The target is a Xanthomonadaceae protein, or possibly one domain of it, from the genome sequence entry NODE_43: MSKHNEALDPEFIQKQKQRLEELQAELQSSLDFRLEDEMEMQDTRTNQSHTSGSDAQNSAQQDNNRAVRAHDRMRLQAVRRALEKIEEGTYGQSEQSGDPIPRARLEAAPSALYTVAEEEVREREQDV

The starting design is a 63-residue minibinder: MSGLSPRKVRRVEIAFLELRINMTEVRFALEAAEDTGDDEYVAELAKDAIRDFVRNLRRVLRQ

Structure prediction before any mutation:
């Protein structure tokens, strides 16, 4: 007999899946628009003569686009992983420890893959 | 040249998409706060989302 988990019942999981799908679509759209913008900037640079002013402005915009795109890609990756865990039956378990992620944290951040304590340690270790 | 090129329109749309993503997360945090009462986290997320949007929009419109 399946054991019912009131913290992560099927209705909660379905709600979280819908939220994650909404975020996934929004992040994918943002990444698609940014990729199109970068490709147009590259086409413009290829067709222009060597003028330093125009190249510097395009280069600065490309650097900004890369930084924001990397951030959105990390967010999308977490969303995709959370959706995979729903399908696997492991949603709500920390990727690091397997410990339960509190329901309140999952409600506030559906794509959370770690507990708050784990995330704080991970951020400190990446800075060091 | 023209005021609203297709590229500038796309960049304005990107700024709005980032705001939408961030506000979607604010909505989730707000729903969680109904259970916990922690309104300060929601307010900080919302303030950051709006600040980032205004900064991004100003950058695009200056180009």
């Amino acid at each position: 007999m399946s054991k019912h988990n009131e913290a992560l019942d099927p209705e909660f999981i379905q709600k979280q899946k819908q939220r994650l799908e909404e975020l996934q679509a929004e992040l994918q759209s943002s990444l698609d628009f940014r990729l199109e913008d970068e490709m147009e900037m590259q086409d413009t640079r290829t067709n222009q003569s060597h003028t330093s002013g125009s190249d510097a402005q395009n280069s600065a915009q490309q650097d900004n686009n890369r930084a924001v795109r990397a951030h959105d890609r990390m967010r999308l990756q977490a969303v995709r992983r959370a959706l995979e865990k729903i399908e696997e039956g492991t949603y709500g378990q920390s990727e690091q420890s397997g410990d339960p992620i509190p329901r309140a944290r999952l409600e506030a951040a559906p794509s959370a893959l770690y507990t708050v304590a784990e995330e704080e340690v991970r951020e400190r270790e990446q800075d060091v | 040249m023209s005021g609203l090129s297709p590229r500038k329109v796309r960049r304005v749309e990107i700024a709005f998409l980032e705001l939408r993503i961030n506000m979607t997360e604010v909505r989730f945090a707000l729903e969680a706060a109904e259970d916990t009462g922690d309104d300060e986290y929601v307010a900080e997320l919302a303030k950051d989302a709006i600040r980032d949007f205004v900064r991004n929009l100003r950058r695009v419109l200056r180009q």

The site is mostly helical. At one end, target Leu23, Ala108 and Pro110 form a nonpolar patch bordered by Arg19, Glu22 and Glu107. Target Arg34 and Arg75 bring positive charge to the middle, and Phe33, Asp37 and Met41 lie beyond them. The binder lays its first helix along this surface. All structures and binding effects described here are computed predictions, not measurements. Each candidate is built on, and compared with, the working design, meaning the best one so far.

The first candidate pairs Arg11Asn with Ala32Leu. Binder Arg11 forms a salt bridge with target Asp37 and rests against Gln61, while binder Ala32 sits against target Glu107 and Ala108. The pair is worth a look, because it impairs predicted binding. Asn11 only grazes the target, and Leu32 keeps the Glu107 contact but loses Ala108. Either replacement could be responsible, and neither is kept.

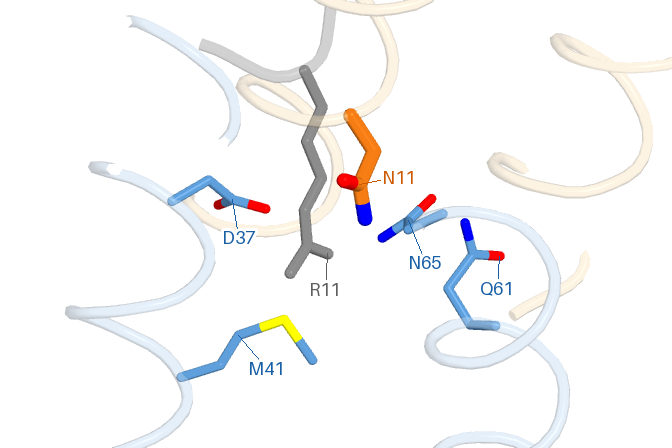
Arg11Asn, with the old side chain in gray, the new one in orange, and target Asp37, Met41, Gln61 and Asn65 in blue. Each close-up shows one of several predicted models, with close polar atoms joined by dashes; a bond that most other predictions lack is treated as absent in the text.

Next come Glu18Arg and Arg20Met. Binder Glu18 makes salt bridges with target Arg34 and Arg75, though it also lies near the acidic Asp72; binder Arg20 only brushes target Glu26. With these replacements, predicted binding weakens. Met20 remains peripheral, and Arg18 pairs with target Asp72 but brings its positive charge close to both arginines. That repulsion probably outweighs the new attraction.

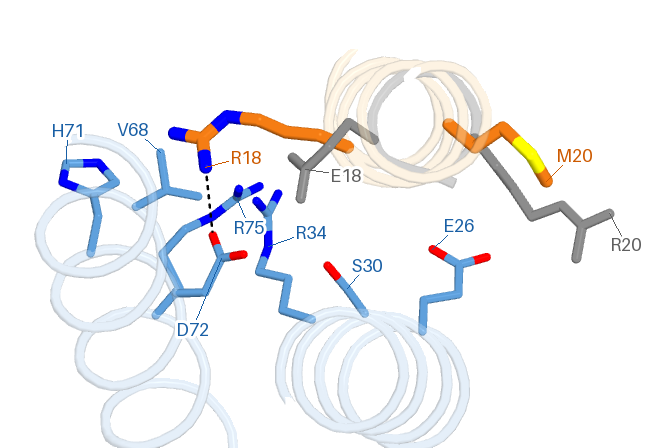
Glu18Arg and Arg20Met, with target residues including Glu26, Arg34, Asp72 and Arg75.

Arg27Lys alters a salt bridge partner of target Glu22, and Ala32Thr alters the small residue against target Glu107 and Ala108. Where both are made, the binder's modelled affinity falls sharply. Lys27 keeps the salt bridge, while Thr32 gives up target Ala108 and hydrogen-bonds to the backbone of Glu107. These modest changes do not explain so large a loss.

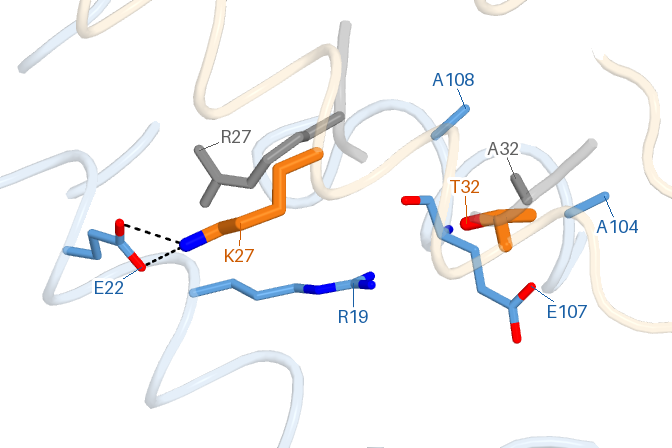
Arg27Lys and Ala32Thr near target Arg19, Glu22, Ala104, Glu107 and Ala108.

Another candidate combines Glu13Leu and Ala32His. Binder Glu13 lies against target Phe33, and binder Ala32 against target Glu107 and Ala108. This pair deserves a look, because it leaves predicted binding about where it was. Leu13 still meets the aromatic ring, and His32 trades the Ala108 contact for a hydrogen bond to Glu107. Both may be tolerated, or their effects may cancel. The starting sequence remains the working design.

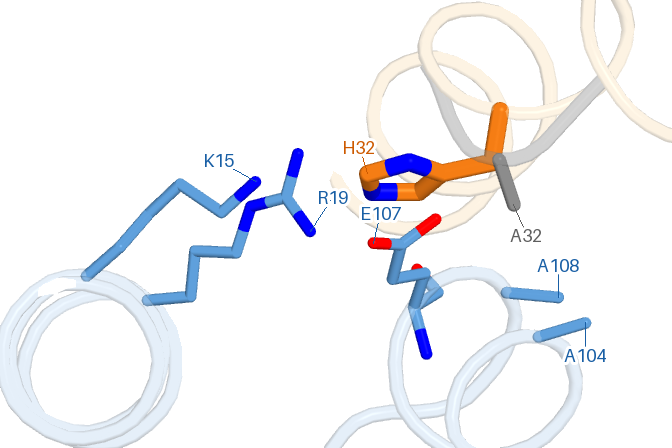
Ala32His among target Lys15, Arg19, Ala104, Glu107 and Ala108.

Ile14Val shortens a side chain resting on target Phe33 and Arg34, while Glu18Trp replaces the acid that bridges target Arg34 and Arg75. With the two together, computed binding weakens greatly. The binder cannot be placed on the target with confidence, so there are no new contacts to interpret. Putting a bulky neutral ring between the arginines is a plausible cause, though the smaller valine may contribute.

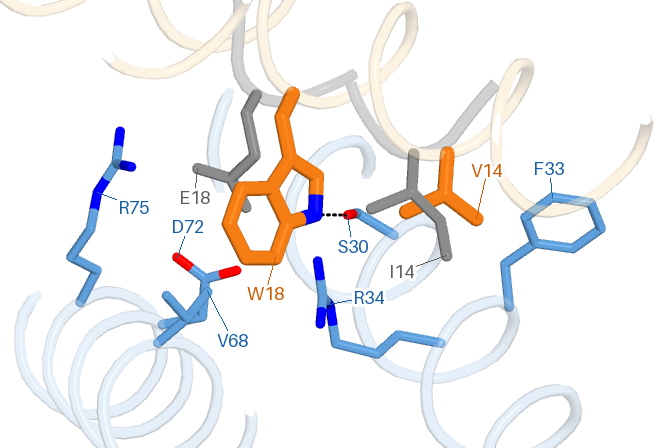
Ile14Val and Glu18Trp, with target residues including Phe33, Arg34, Asp72 and Arg75.

Arg11Asp is tried alongside Lys47Arg. Binder Arg11 pairs with target Asp37 and touches Gln61, whereas Lys47, on the binder's second helix, has no lasting contact with the target. Where these replacements are made, predicted affinity climbs. Asp11 hydrogen-bonds to target Asn65 despite sitting near the like-charged Asp37, and binder Glu18 settles against target Arg34. Arg47 also stays out of steady contact, which makes position 11 the likelier source of the gain, although it is not tested alone. Both replacements enter the working design.

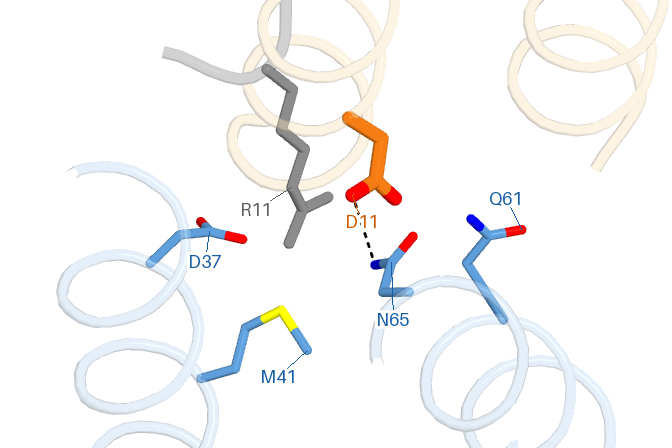
Arg11Asp beside target Asp37, Met41, Gln61 and Asn65.

Phe28Asp replaces a binder ring that nestles among target Arg19, Leu23 and Pro110. It is worth examining, because it severely impairs predicted binding. No reliable bound arrangement emerges. Aspartate could in principle pair with the arginine, but a short, charged side chain is probably a poor cover for leucine and proline.

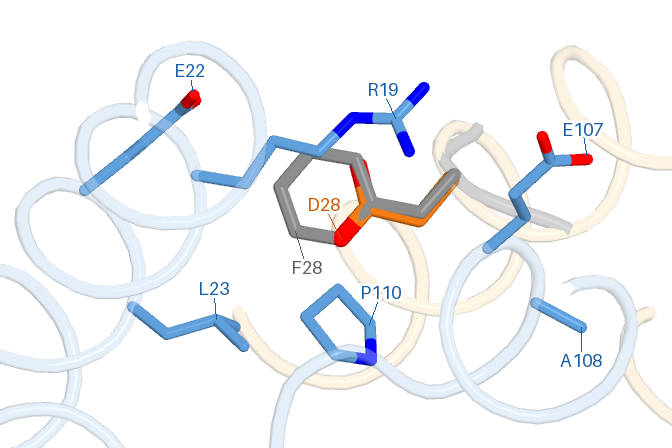
Phe28Asp laid onto the earlier design's pose, with target residues including Arg19, Leu23 and Pro110.

Glu25Phe replaces a binder acid that forms a salt bridge with target Arg75. With this replacement, modelled binding holds steady. The new ring lies against target Leu23 and Arg75, so added nonpolar contact may roughly repay the lost charge pair. The working design keeps Glu25.

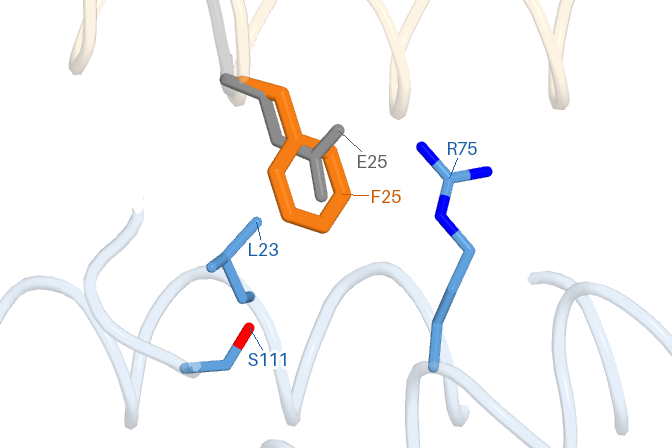
Glu25Phe next to target Leu23, Arg75 and Ser111.

Arg7Gln changes a binder residue that touches target Met41, hydrogen-bonds to Asn58 and sits near the like-charged Arg45. Where it is made, predicted affinity is preserved. Gln7 only just reaches target Met41, and relief from repulsion may offset the lost contacts. The working design is unchanged.

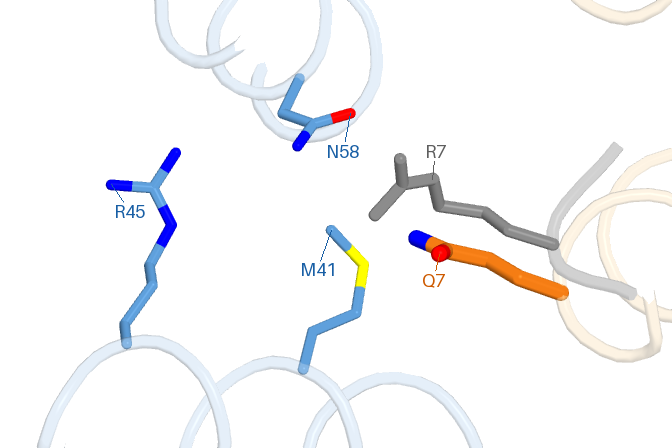
Arg7Gln with target Met41, Arg45 and Asn58.

Ile14Lys replaces the branched side chain lying on target Phe33 and Arg34. It is worth a look, because it improves predicted binding. Lys14 keeps both contacts and extends to target Asp37, lying against it and forming a salt bridge. Lysine's long hydrocarbon stem apparently does the work of isoleucine while reaching farther across the site. Lys14 joins the working design.

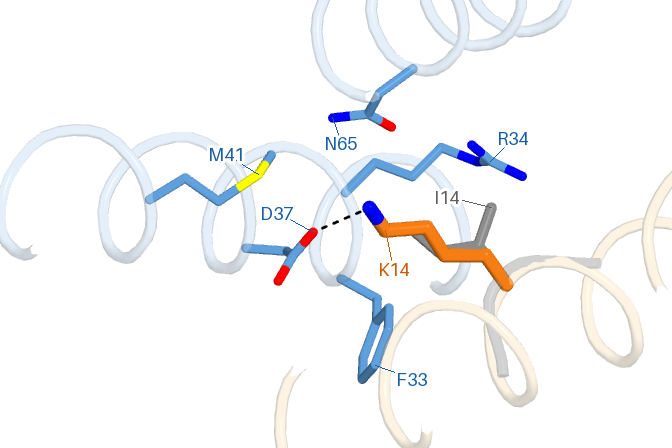
Ile14Lys among target Phe33, Arg34, Asp37, Met41 and Asn65.

The next pair is Asp11Glu and Ile21Leu. Binder Asp11 sits near target Asp37, and binder Ile21 rests on target Glu26 and Leu27. With these replacements, computed binding weakens. Glu11 hydrogen-bonds to target Gln61 but remains near Asp37, and Leu21 keeps the same partners. Elsewhere, binder Glu18 loses a hydrogen bond to target Ser30, and binder Arg20 loses touch with target Glu26. The fit may shift subtly, but the contacts offer no clear cause.

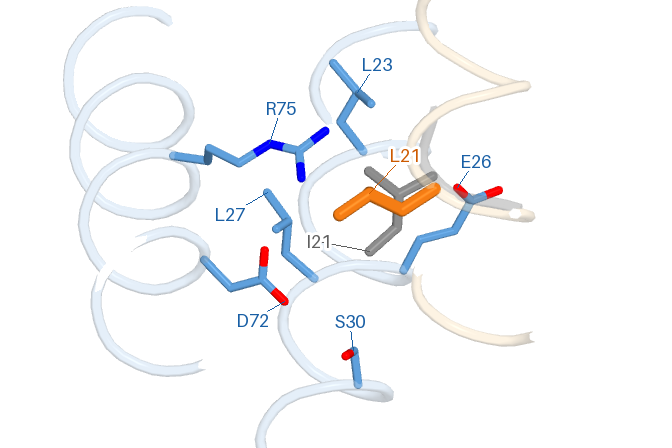
Ile21Leu, with target residues including Leu23, Glu26, Leu27 and Ser30.

Glu25Ala and Phe28Glu change, respectively, a salt bridge partner of target Arg75 and the ring on target Arg19, Leu23 and Pro110. Where both are made, expected affinity drops steeply, and the binder's placement becomes uncertain. The result echoes Phe28Asp and suggests again that an acid does not suit this patch, though removing Glu25 may add to the loss.

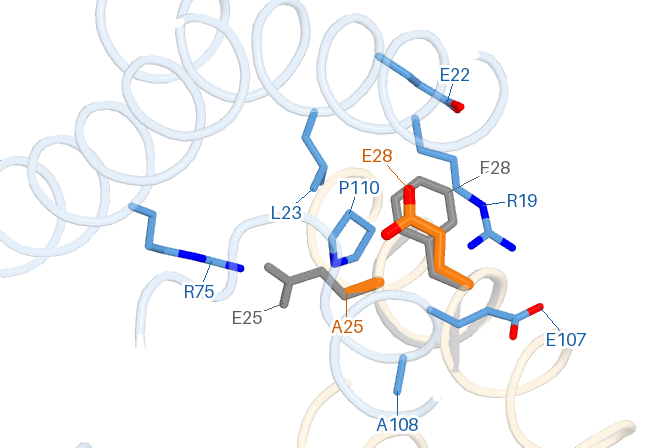
Glu25Ala and Phe28Glu laid onto the earlier design's pose, with target residues including Arg19, Leu23, Arg75 and Pro110.

Phe28Ile replaces the same ring, this time alongside Ala29Pro, at a binder position that just skims target Ala108. The pair merits attention, because it greatly impairs predicted binding. Ile28 still meets target Arg19, Leu23 and Pro110, and Pro29 presses against target Ala108, while binder Ala32 loses that contact. Proline lacks the backbone hydrogen that a helix needs for its hydrogen bonds and may distort this one. Isoleucine may also cover the patch less fully than a flat ring.

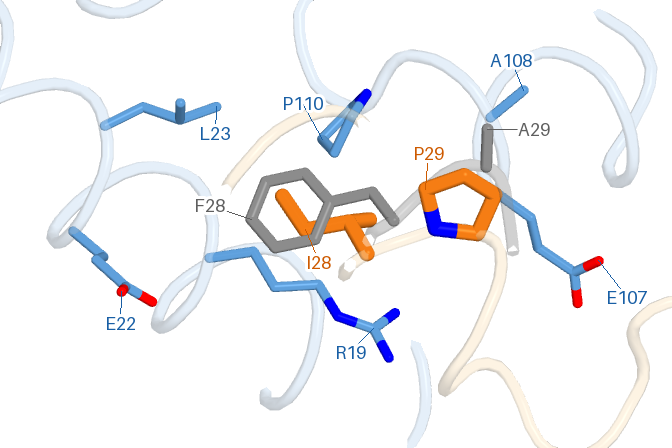
Phe28Ile and Ala29Pro, with target residues including Arg19, Leu23, Ala108 and Pro110.

Lys14Met changes the binder lysine that spans target Phe33, Arg34 and Asp37 and pairs with the last of them. With this replacement, predicted binding holds steady. Met14 loses the salt bridge but touches the same residues, and a hydrogen bond involving the backbone links it to target Arg34. This suggests that a long, unbranched side chain matters more here than charge. The working design retains Lys14.

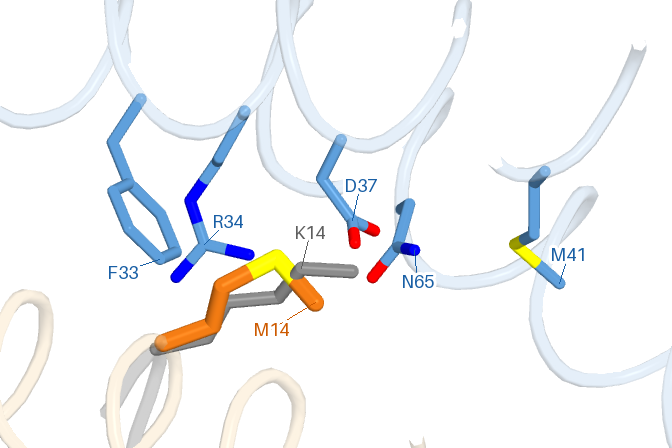
Lys14Met among target Phe33, Arg34, Asp37, Met41 and Asn65.

Ala29Leu is combined with Gln63Lys. Binder Ala29 makes only glancing contact with target Ala108, as the binder's terminal Gln63 does with target Gln57. Where both are replaced, modelled affinity falls a long way. Leu29 now lies against target Ala108, and Lys63 finds no stable partner. Leucine may be too large for a spot where the two proteins approach closely, but the contacts alone do not account for the size of the drop, and Lys63 cannot be excluded.

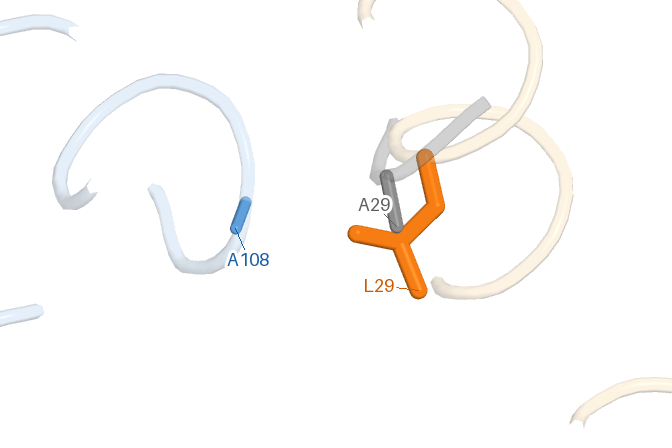
Ala29Leu facing target Ala108.

Leu17Phe enlarges a binder side chain resting on target Ser30 and Phe33. It is worth a look, because it scarcely moves predicted binding. Phe17 keeps both contacts and adds target Ser29. There seems to be room for a ring, but little to gain from covering a small polar residue. Leu17 stays.

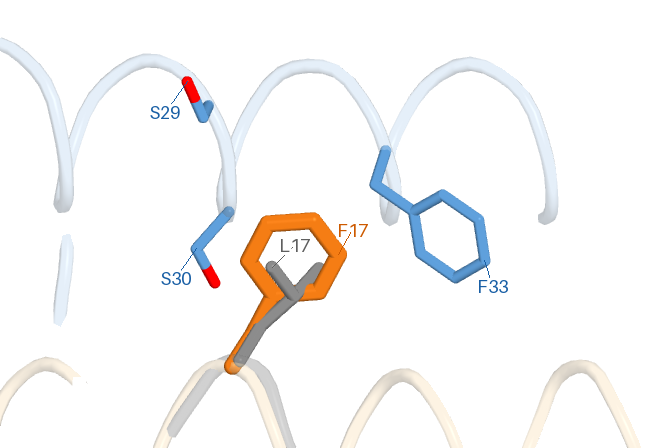
Leu17Phe against target Ser29, Ser30 and Phe33.

Arg7Gln returns in combination with Glu13Ile. In the working design, binder Arg7 touches target Met41, and binder Glu13 lies on target Phe33. With these replacements, predicted binding improves. Gln7 keeps the Met41 contact and hydrogen-bonds to target Asp37, while Ile13 gives target Phe33 a nonpolar neighbor. Arg7Gln alone was neutral earlier, but it lacked this hydrogen bond and the binder did not yet carry Lys14, so the gain cannot be assigned to either replacement. Both are kept.

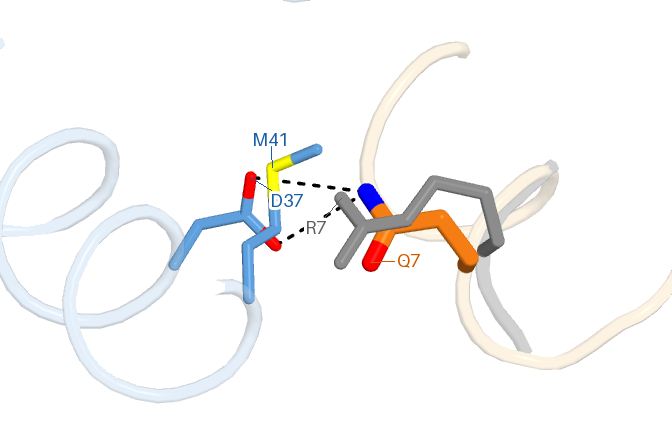
Arg7Gln beside target Asp37 and Met41.

The best design overall carries Arg7Gln, Arg11Asp, Glu13Ile, Ile14Lys and Lys47Arg. It is predicted to bind far better than the starting design, and its interface is modelled with confidence. Its sequence is: MSGLSPQKVRDVIKAFLELRINMTEVRFALEAAEDTGDDEYVAELARDAIRDFVRNLRRVLRQ

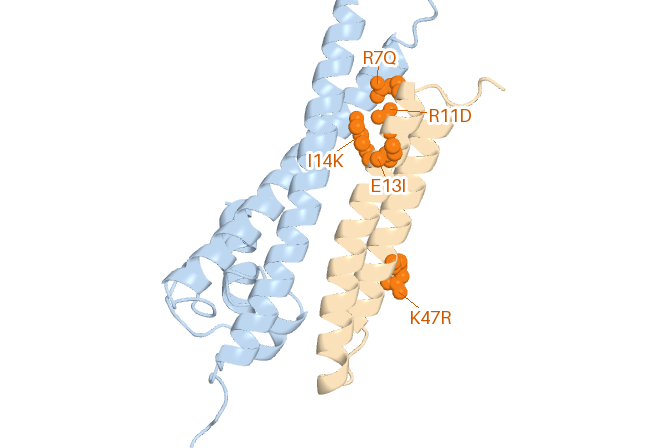
The whole final complex, with the target in pale blue, the binder in pale orange, and the side chains that differ from the start as orange spheres.

Against this target, the predictions favor an unbroken helix that combines nonpolar cover with well-placed charges. Binder position 28 appears to want an aromatic ring over target Arg19, Leu23 and Pro110, and position 18 an acid between target Arg34 and Arg75. Every candidate that changes either fares worse, although only position 28 is tested alone. Binder Arg27 and Glu31 add salt bridges to target Glu22 and Arg19, and binder Ile21 covers target Glu26 and Leu27.

Around target Phe33 and Asp37, the predictions favor a long, unbranched side chain at binder position 14, either lysine or methionine. They also favor binder Gln7, Asp11 and Ile13, though each of these gains comes as part of a pair. Binder position 17 accepts leucine or phenylalanine, and position 25 glutamate or phenylalanine. Alanine is the safest choice at binder positions 29 and 32, beside target Ala108. The changes that the predictions discourage are an acid at position 28, a positive or bulky residue at position 18, and proline or a large side chain at position 29.